# Mutating a nanobody against a bacterial cupin

The target is a cupin from Alphaproteobacteria, possibly one domain of a larger protein: MDFENITGVAKMAKTIDIEGEVSQMKFLEGRNRFSDTTGVFARLGEYRGDSMISAGGFSGTSQWERHPNGDEIVQIIKGSTKVILLTEDGPEEHNLNAGMFIIVPQNTWHQFNAPDGVTLMTTTPQPTEHIEEEFPPEEK

The starting binder is a 115-residue nanobody: QVQLVESGGALVQPGGSLRLSCAASGFKGKLLAVRWYRQAPGKEREWVAGMHVILDETSYEDSVKGRFTISRDDARNTVYLQMNSLKPEDTAVYYCNVVQRREYWGQGTQVTVSS

The two are predicted to dock like this:
């Protein structure tokens, strides 16, 4: 039935044109925690069988999110963003621009704020938890 | 060790102004948010105003927009609520709320608006 399984197809290297893929997506202006992100992020590939590589662009402020199954790589392709990490010692601010990246630790609530716009690429362990609330719930 | 102490509540006439203060102490590291809530007699506590400390963004409940202003003084580690054009329906106990990793509450300060 599935001929791919019969052939035992090996993984093939694939070159990804990040800007080319992102150019086909919607740039989300004025993002807030209620915004619909459908069509904003291109799915570029899988990494290690458990993570999705995605890229997209927006201006404004994202929902709070976290990734319970591992660390996330966030790379800035174009523009700039603040990344707010909610640590045990309170919020940490990280300002990133093109050519920079950050590793967001496993299970850490984080939020993007990009008033002047950003295009970023992430390597994200699945799944993602996000909330619409203005601030994450208190940890117990 | 963490303490929030509100002050500035008073009896004022309609149309008057009042500034509430909330002195914050014992926090290690930055705050995430500061907020004001109020509770009128026989009613549930309601959110009034908030500030995202990191992004310096403010928000207000509809009935106080344009009349109330939330602000912060970093040097004094103090949060303020400037209340202008006060109305009798603003009568309540006002509570300071601070978010870091968890929420903290003050004991409240009474504001009474009447002739």
């Amino acid at each position: 039935m599935d001929f791919e399984n019969i052939t035992g197809v090996a993984k093939m290297a694939k070159t990804i044109d990040i800007e080319g893929e992102v150019s086909q997506m919607k740039f989300l202006e004025g993002r807030n925690r209620f915004s619909d992100t459908t069509g904003v992020f291109a799915r570029l590939g899988e990494y290690r069988g458990d993570s999705m590589i995605s890229a997209g662009g927006f201006s404004g402020t994202s929902q709070w999110e976290r990734h319970p199954n591992g660390d996330e790589i966030v790379q800035i392709i174009k523009g700039s963003t603040k990344v707010i990490l909610l640590t045990e010692d309170g919020p940490e601010e990280h300002n990133l621009n093109a050519g920079m990246f950050i590793i967001v630790p496993q299970n850490t609530w984080h939020q993007f704020n990009a008033p002047d716009g950003v295009t970023l690429m992430t390597t994200t362990p699945q799944p993602t938890e996000h909330i619409e609330e203005e601030f994450p719930p208190e940890e117990k | 060790q963490v303490q929030l102490v509100e002050s500035g509540g008073a009896l004022v006439q309609p149309g008057g102004s009042l500034r509430l203060s909330c002195a914050a102490s014992g926090f290690k590291g930055k705050l995430l948010a500061v907020r004001w809530y109020r509770q009128a007699p026989g009613k549930e506590r309601e959110w009034v105003a908030g500030m995202h400390v990191i992004l310096d963004e403010t928000s207000y409940e509809d009935s106080v927009k344009g009349r109330f202003t939330i602000s912060r003084d970093d040097a004094r580690n103090t949060v303020y609520l400037q209340m202008n054009s006060l109305k009798p329906e603003d009568t309540a106990v006002y509570y300071c709320n601070v978010v870091q990793r968890r929420e903290y509450w003050g004991q409240g300060t009474q504001v009474t608006v009447s002739s």

The site has two characters. The target's strands offer nonpolar surface at Trp64, Ile84, Leu86 and Pro91, alongside Lys82, Glu93, Gln111 and Asn113. Its loops are acidic: one carries Glu88 and Asp89, and another sets Phe135, Pro136 and Pro137 among Glu134, Glu138 and Glu139.

Every structure and binding effect here is computed, not measured. Each variant is compared with the incumbent, the best design so far. Residues are numbered sequentially along each chain, without an antibody numbering scheme.

1. L32F puts an aromatic ring in the binder's CDR1, where Leu32 nestles against the target's Trp64, Leu86, Pro91 and Phe135. How would it change engagement? It is predicted to weaken it. No reliable bound structure emerges, so the cause is uncertain, but a rigid ring may fit this patch less well than branched leucine.

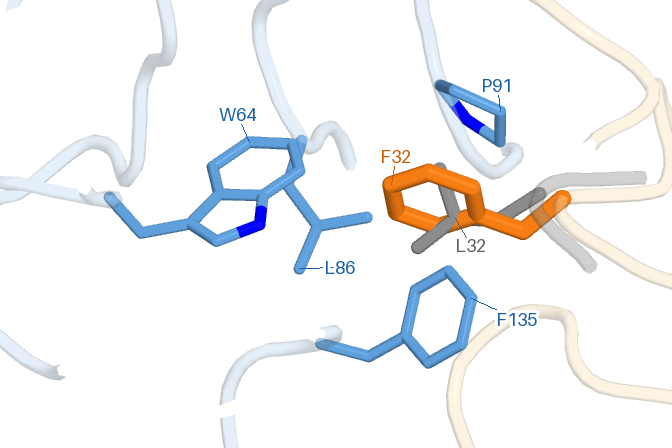
L32F beside the target's Trp64, Leu86, Pro91 and Phe135, with the old side chain gray, the new one orange and target residues blue. The close-ups each come from a single predicted structure, whose polar contacts are dashed; the description keeps to bonds found in a majority of the models.

2. L32W offers the same nonpolar patch a still larger ring in place of the binder's Leu32. What is the effect on binding? The prediction is unfavourable. The binder cannot be placed with confidence, and the result suggests that hydrophobicity alone is not enough here.

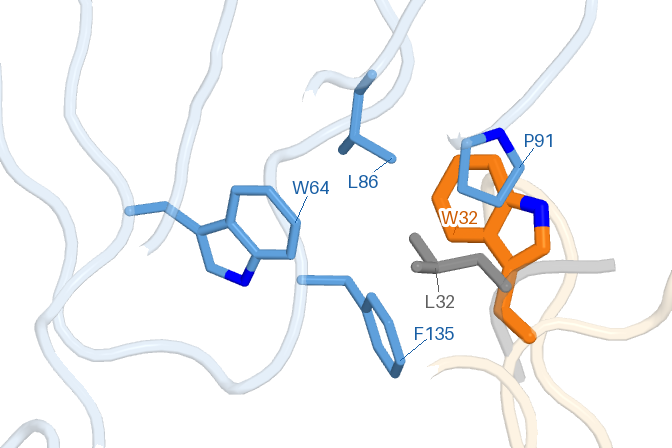
L32W with the target's Trp64, Leu86, Pro91 and Phe135.

3. Suppose L32N replaced that leucine, and its nonpolar contacts, with a similarly sized amide. What would happen to binding? It would be expected to weaken. The modelled arrangement is uncertain, but burying asparagine without hydrogen-bond partners would plausibly be costly.

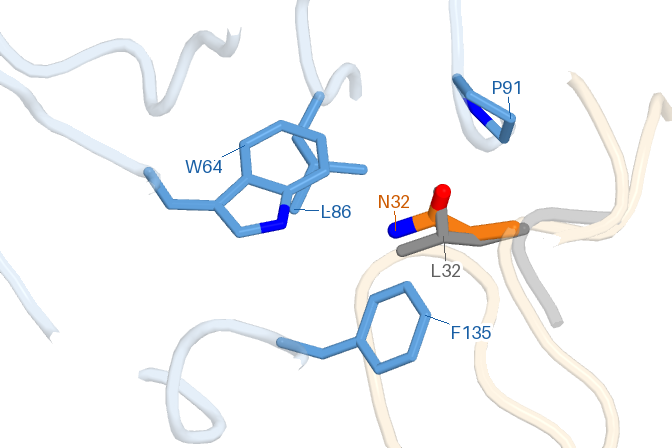
L32N near the target's Trp64, Leu86, Pro91 and Phe135.

4. L32R brings a positive charge to the binder position that meets the target's Trp64, Leu86, Pro91 and Phe135. Does binding drop? Yes, predicted binding drops sharply. There is no dependable structure to inspect, though a long, charged side chain probably suits this patch poorly, despite the acidic loops nearby.

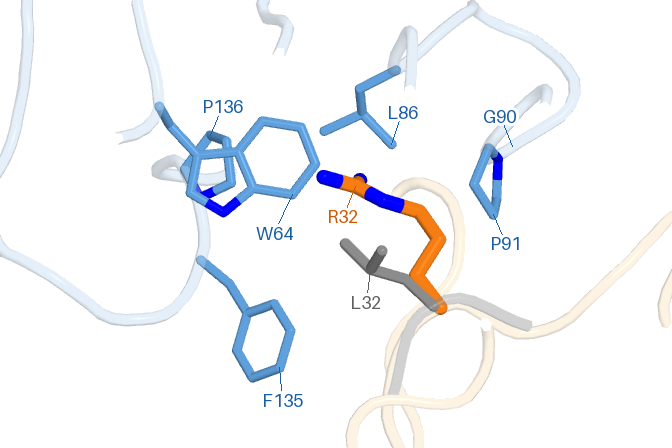
L32R laid onto the earlier design's pose, with the target's Trp64, Leu86, Gly90, Pro91, Phe135 and Pro136.

5. I54Y alters the binder's CDR2, where Ile54 lies against the target's Lys82, Ile84, Pro91 and Glu93. How would engagement change? It weakens greatly in the prediction. Tyrosine's contacts cannot be established, but its ring may be too bulky for the space against these strands.

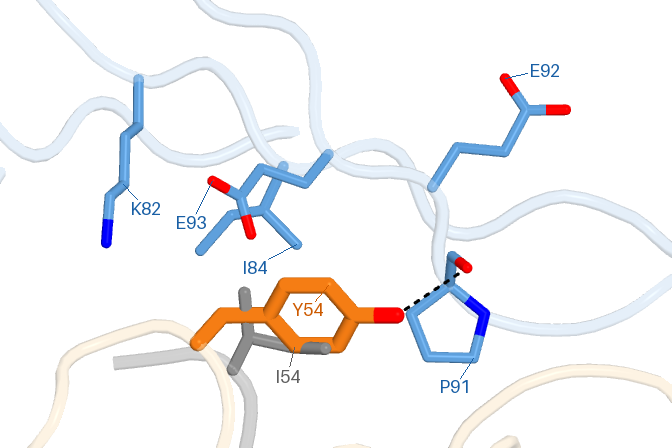
I54Y with the target's Lys82, Ile84, Pro91, Glu92 and Glu93.

6. I54R places arginine where the binder's Ile54 touches both the acidic Glu93 and the basic Lys82 of the target. What is the effect? Predicted binding suffers, and the starting design remains the incumbent. The pose is unresolved, but together with the tyrosine result, this hints at a preference for a compact aliphatic side chain.

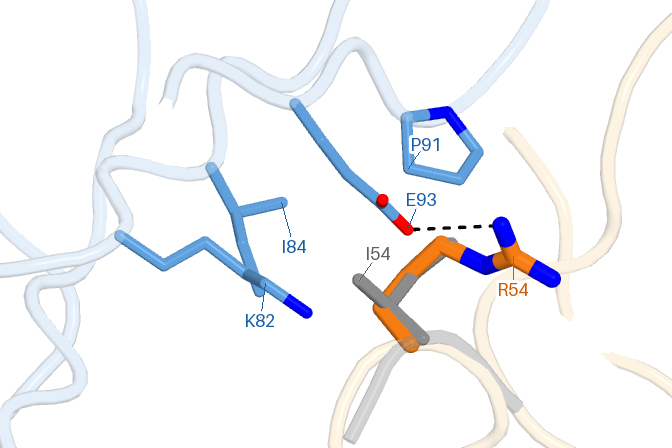
I54R beside the target's Lys82, Ile84, Pro91 and Glu93.

7. Suppose E103Q neutralised the binder's Glu103, a CDR3 residue that only grazes the target's Glu138. What would happen to binding? It is predicted to improve, and this variant becomes the incumbent. Gln103 makes equally faint contact, so packing does not explain the gain. Removing a negative charge beside an acidic loop may ease repulsion.

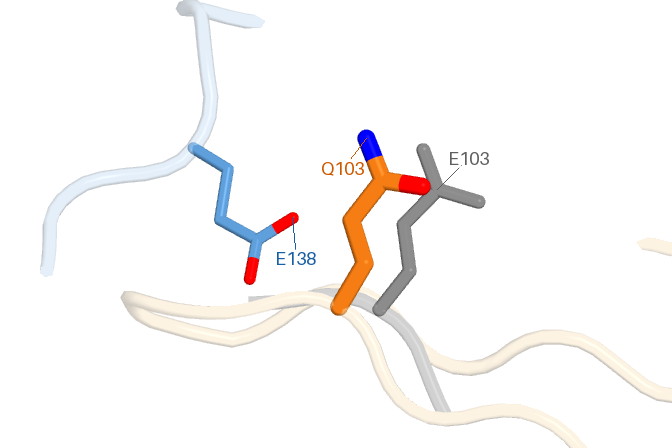
E103Q next to the target's Glu138.

8. L32W returns, now on the incumbent carrying E103Q, whose Leu32 still meets the target's Trp64, Leu86, Pro91 and Phe135. Does binding drop? Yes, the computed loss is large. Again no trustworthy pose appears, suggesting that the CDR3 change does nothing to accommodate tryptophan in CDR1.

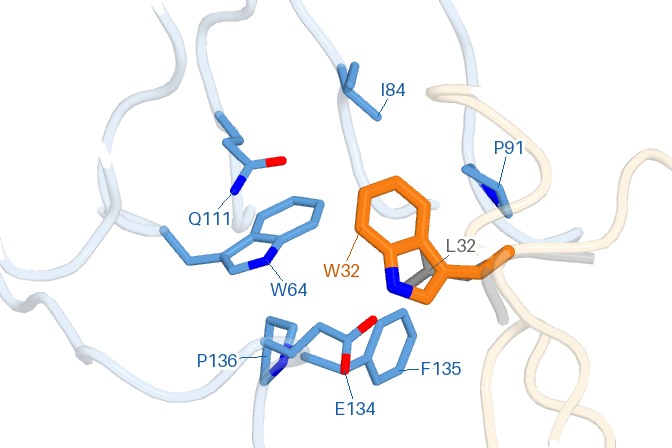
L32W with the target's Trp64, Ile84, Pro91, Gln111, Glu134, Phe135 and Pro136.

9. L31Y enlarges the binder's Leu31, which just brushes the target's Pro91. How would it change engagement? Predicted engagement stays about the same, and the mutation is not kept. Tyrosine also only skims Pro91, so its ring probably adds little. Elsewhere, the binder's His52 loses its hydrogen bond to the target's Gln111.

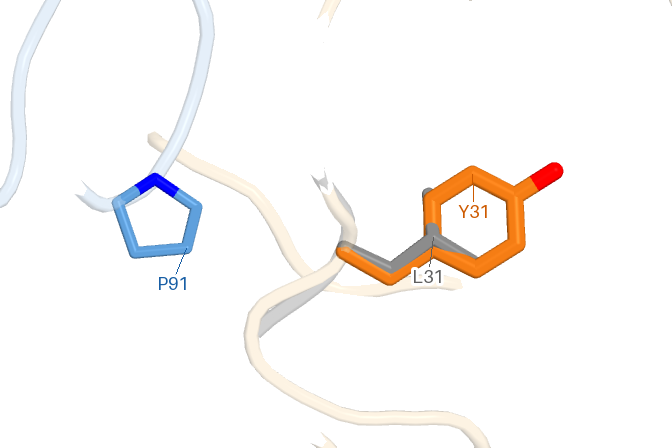
L31Y near the target's Pro91.

10. L55N makes a polar residue of the binder's Leu55, which rests on the target's Lys82, Ile84 and Asn113. What does that do to binding? The computed effect is unfavourable. Asn55 keeps only a glancing contact with Asn113. The binder's His52 switches its hydrogen bond from the target's Gln111 to Glu134, and the binder's Val99 meets the target's Phe135, but these additions apparently cannot repay the lost CDR2 packing.

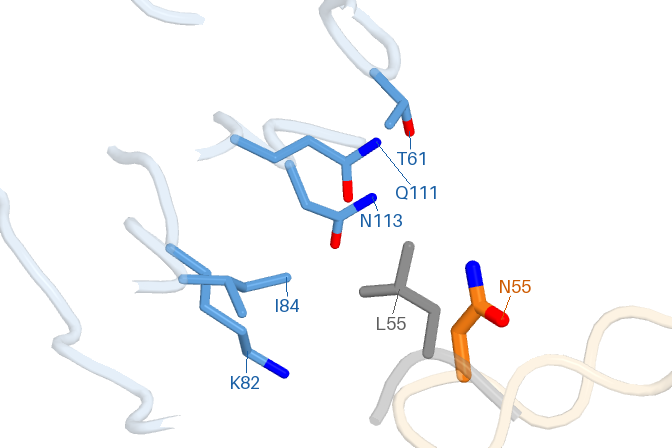
L55N with the target's Thr61, Lys82, Ile84, Gln111 and Asn113.

11. Suppose A33L extended the binder's Ala33, a CDR1 residue touching the target's Phe135. What would happen to binding? It would be expected to improve, and A33L joins E103Q in the incumbent. Leu33 reaches both Glu134 and Phe135 on the target. The binder's Arg35 gains a salt bridge to that glutamate, its Val99 meets that ring, and its Gln100 hydrogen-bonds to the backbone of the target's Asp89. Meanwhile, the binder's Leu32 releases the target's Leu86 and Phe135, and its His52 loses the bond to the target's Gln111. The larger side chain seems to reseat the binder in favour of the loops.

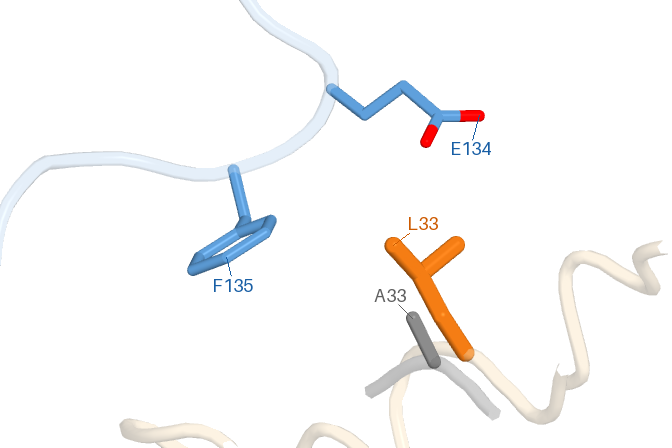
A33L against the target's Glu134 and Phe135.

12. R101F replaces the binder's Arg101 in CDR3. On the target, this arginine leans on Leu86 and Glu88, hydrogen-bonds to the backbone of Pro136 and Pro137, and forms a salt bridge with Glu139. Does binding drop? Yes, predicted binding falls steeply. Phenylalanine contacts the target's Leu86, Thr87 and Glu88, but its side chain has neither charge nor hydrogen-bond donors, which likely explains the loss.

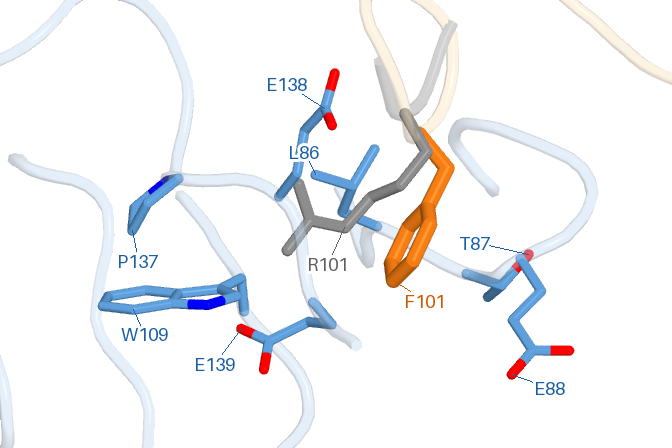
R101F with the target's Leu86, Thr87, Glu88, Trp109, Pro137, Glu138 and Glu139.

13. D56G removes the side chain of the binder's Asp56, a CDR2 residue with no lasting target contact. How would engagement change? Hardly at all in the prediction, so the incumbent stands. Glycine makes no consistent contact either. Shedding negative charge may help only close to the target's acidic groups.

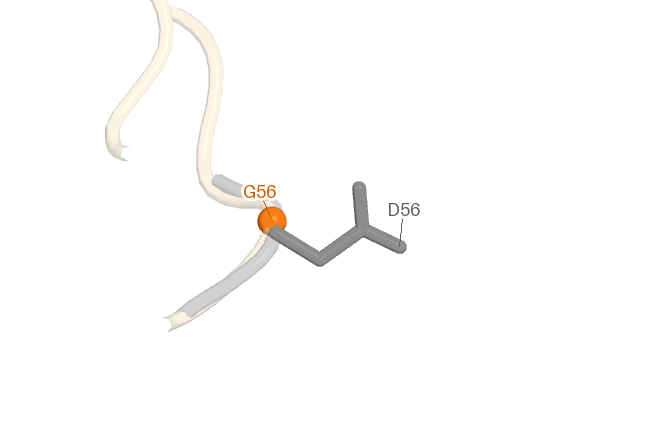
D56G, with no target residue close enough to be drawn.

14. Q100H changes the binder's Gln100, which lies along the target's Asp89 and Gly90 and hydrogen-bonds to the Asp89 backbone. What is the effect on binding? It is computed to be roughly neutral, and Gln100 stays. Histidine preserves those interactions. Elsewhere, the binder's Lys28 pairs with the target's Asp89 and its Leu55 meets the target's Lys82, while its Lys30 leaves the target's Pro91 and its Arg101 loses the bond to the target's Pro136. These shifts may cancel out.

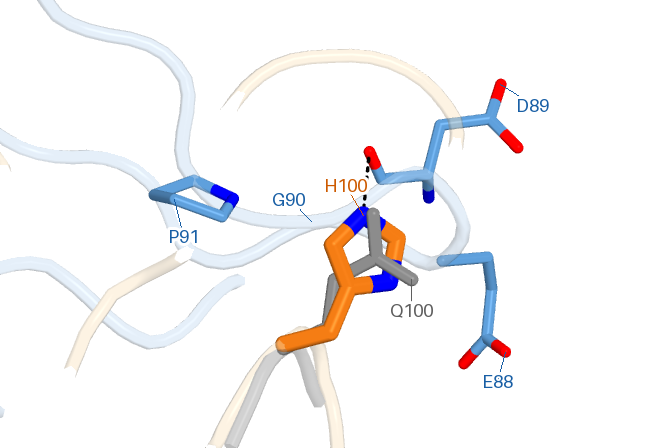
Q100H beside the target's Glu88, Asp89, Gly90 and Pro91.

15. Suppose H52N shortened the binder's His52, which by now only grazes the target's Ile84 and Gln111. What would happen to binding? It is predicted to improve, making this the new incumbent. Asn52 has no persistent target contact, and the binder's Ile54 loses touch with the target's Lys82, so the contacts leave the gain unexplained. Perhaps a smaller residue lets its neighbours settle more comfortably.

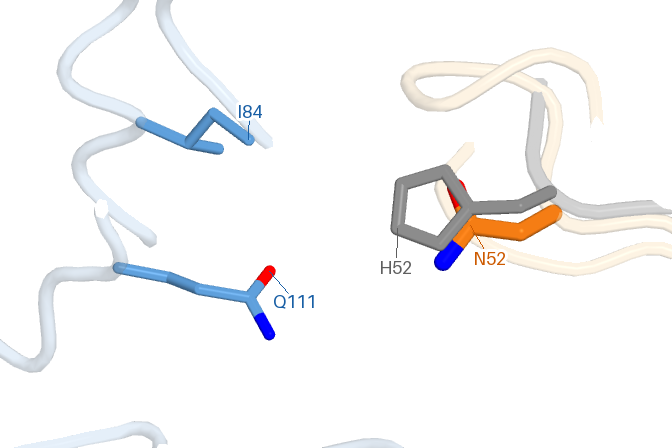
H52N near the target's Ile84 and Gln111.

The best design overall carries A33L/H52N/E103Q: QVQLVESGGALVQPGGSLRLSCAASGFKGKLLLVRWYRQAPGKEREWVAGMNVILDETSYEDSVKGRFTISRDDARNTVYLQMNSLKPEDTAVYYCNVVQRRQYWGQGTQVTVSS

Its interface is modelled with confidence, and its predicted binding is far better than that of the starting nanobody.

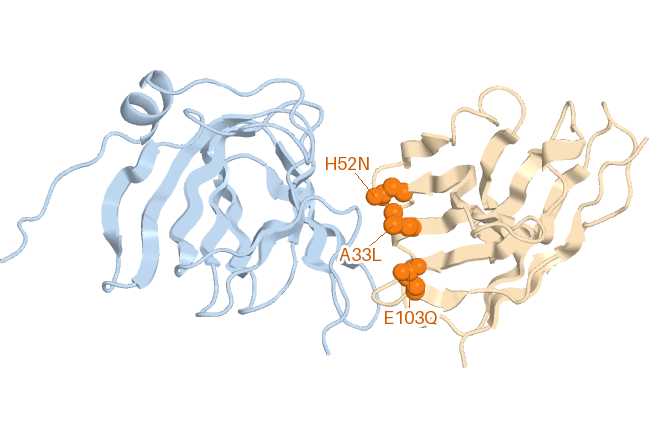
The final complex, with the target pale blue, the binder pale orange and the side chains changed by A33L/H52N/E103Q as orange spheres.

What does this target want from a binder? The predictions favour aliphatic side chains on its nonpolar surfaces. In the final model, the binder's Leu32 covers the target's Trp64 and Pro91, its Leu33 meets the target's Glu134 and Phe135, and its Ile54 and Leu55 lie along the strands. Avoid aromatic rings or arginine at binder positions 32 and 54, and asparagine at 32 and 55.

Around that core, the predictions favour positive charge and hydrogen-bond donors. The clearest case is the binder's Arg101, which bonds to the backbone of the target's Pro136 and Pro137 and is poorly replaced by phenylalanine. Glutamine or histidine serves at binder position 100. The binder's Lys28, Lys30, Arg35 and Arg102 form modelled salt bridges with the target's Asp89, Glu93, Glu134 and Glu88, respectively, though no variant tests them.

Finally, the predictions prefer asparagine to histidine at binder position 52, and neutral glutamine to glutamate at 103, where the binder approaches the target's acidic Glu138.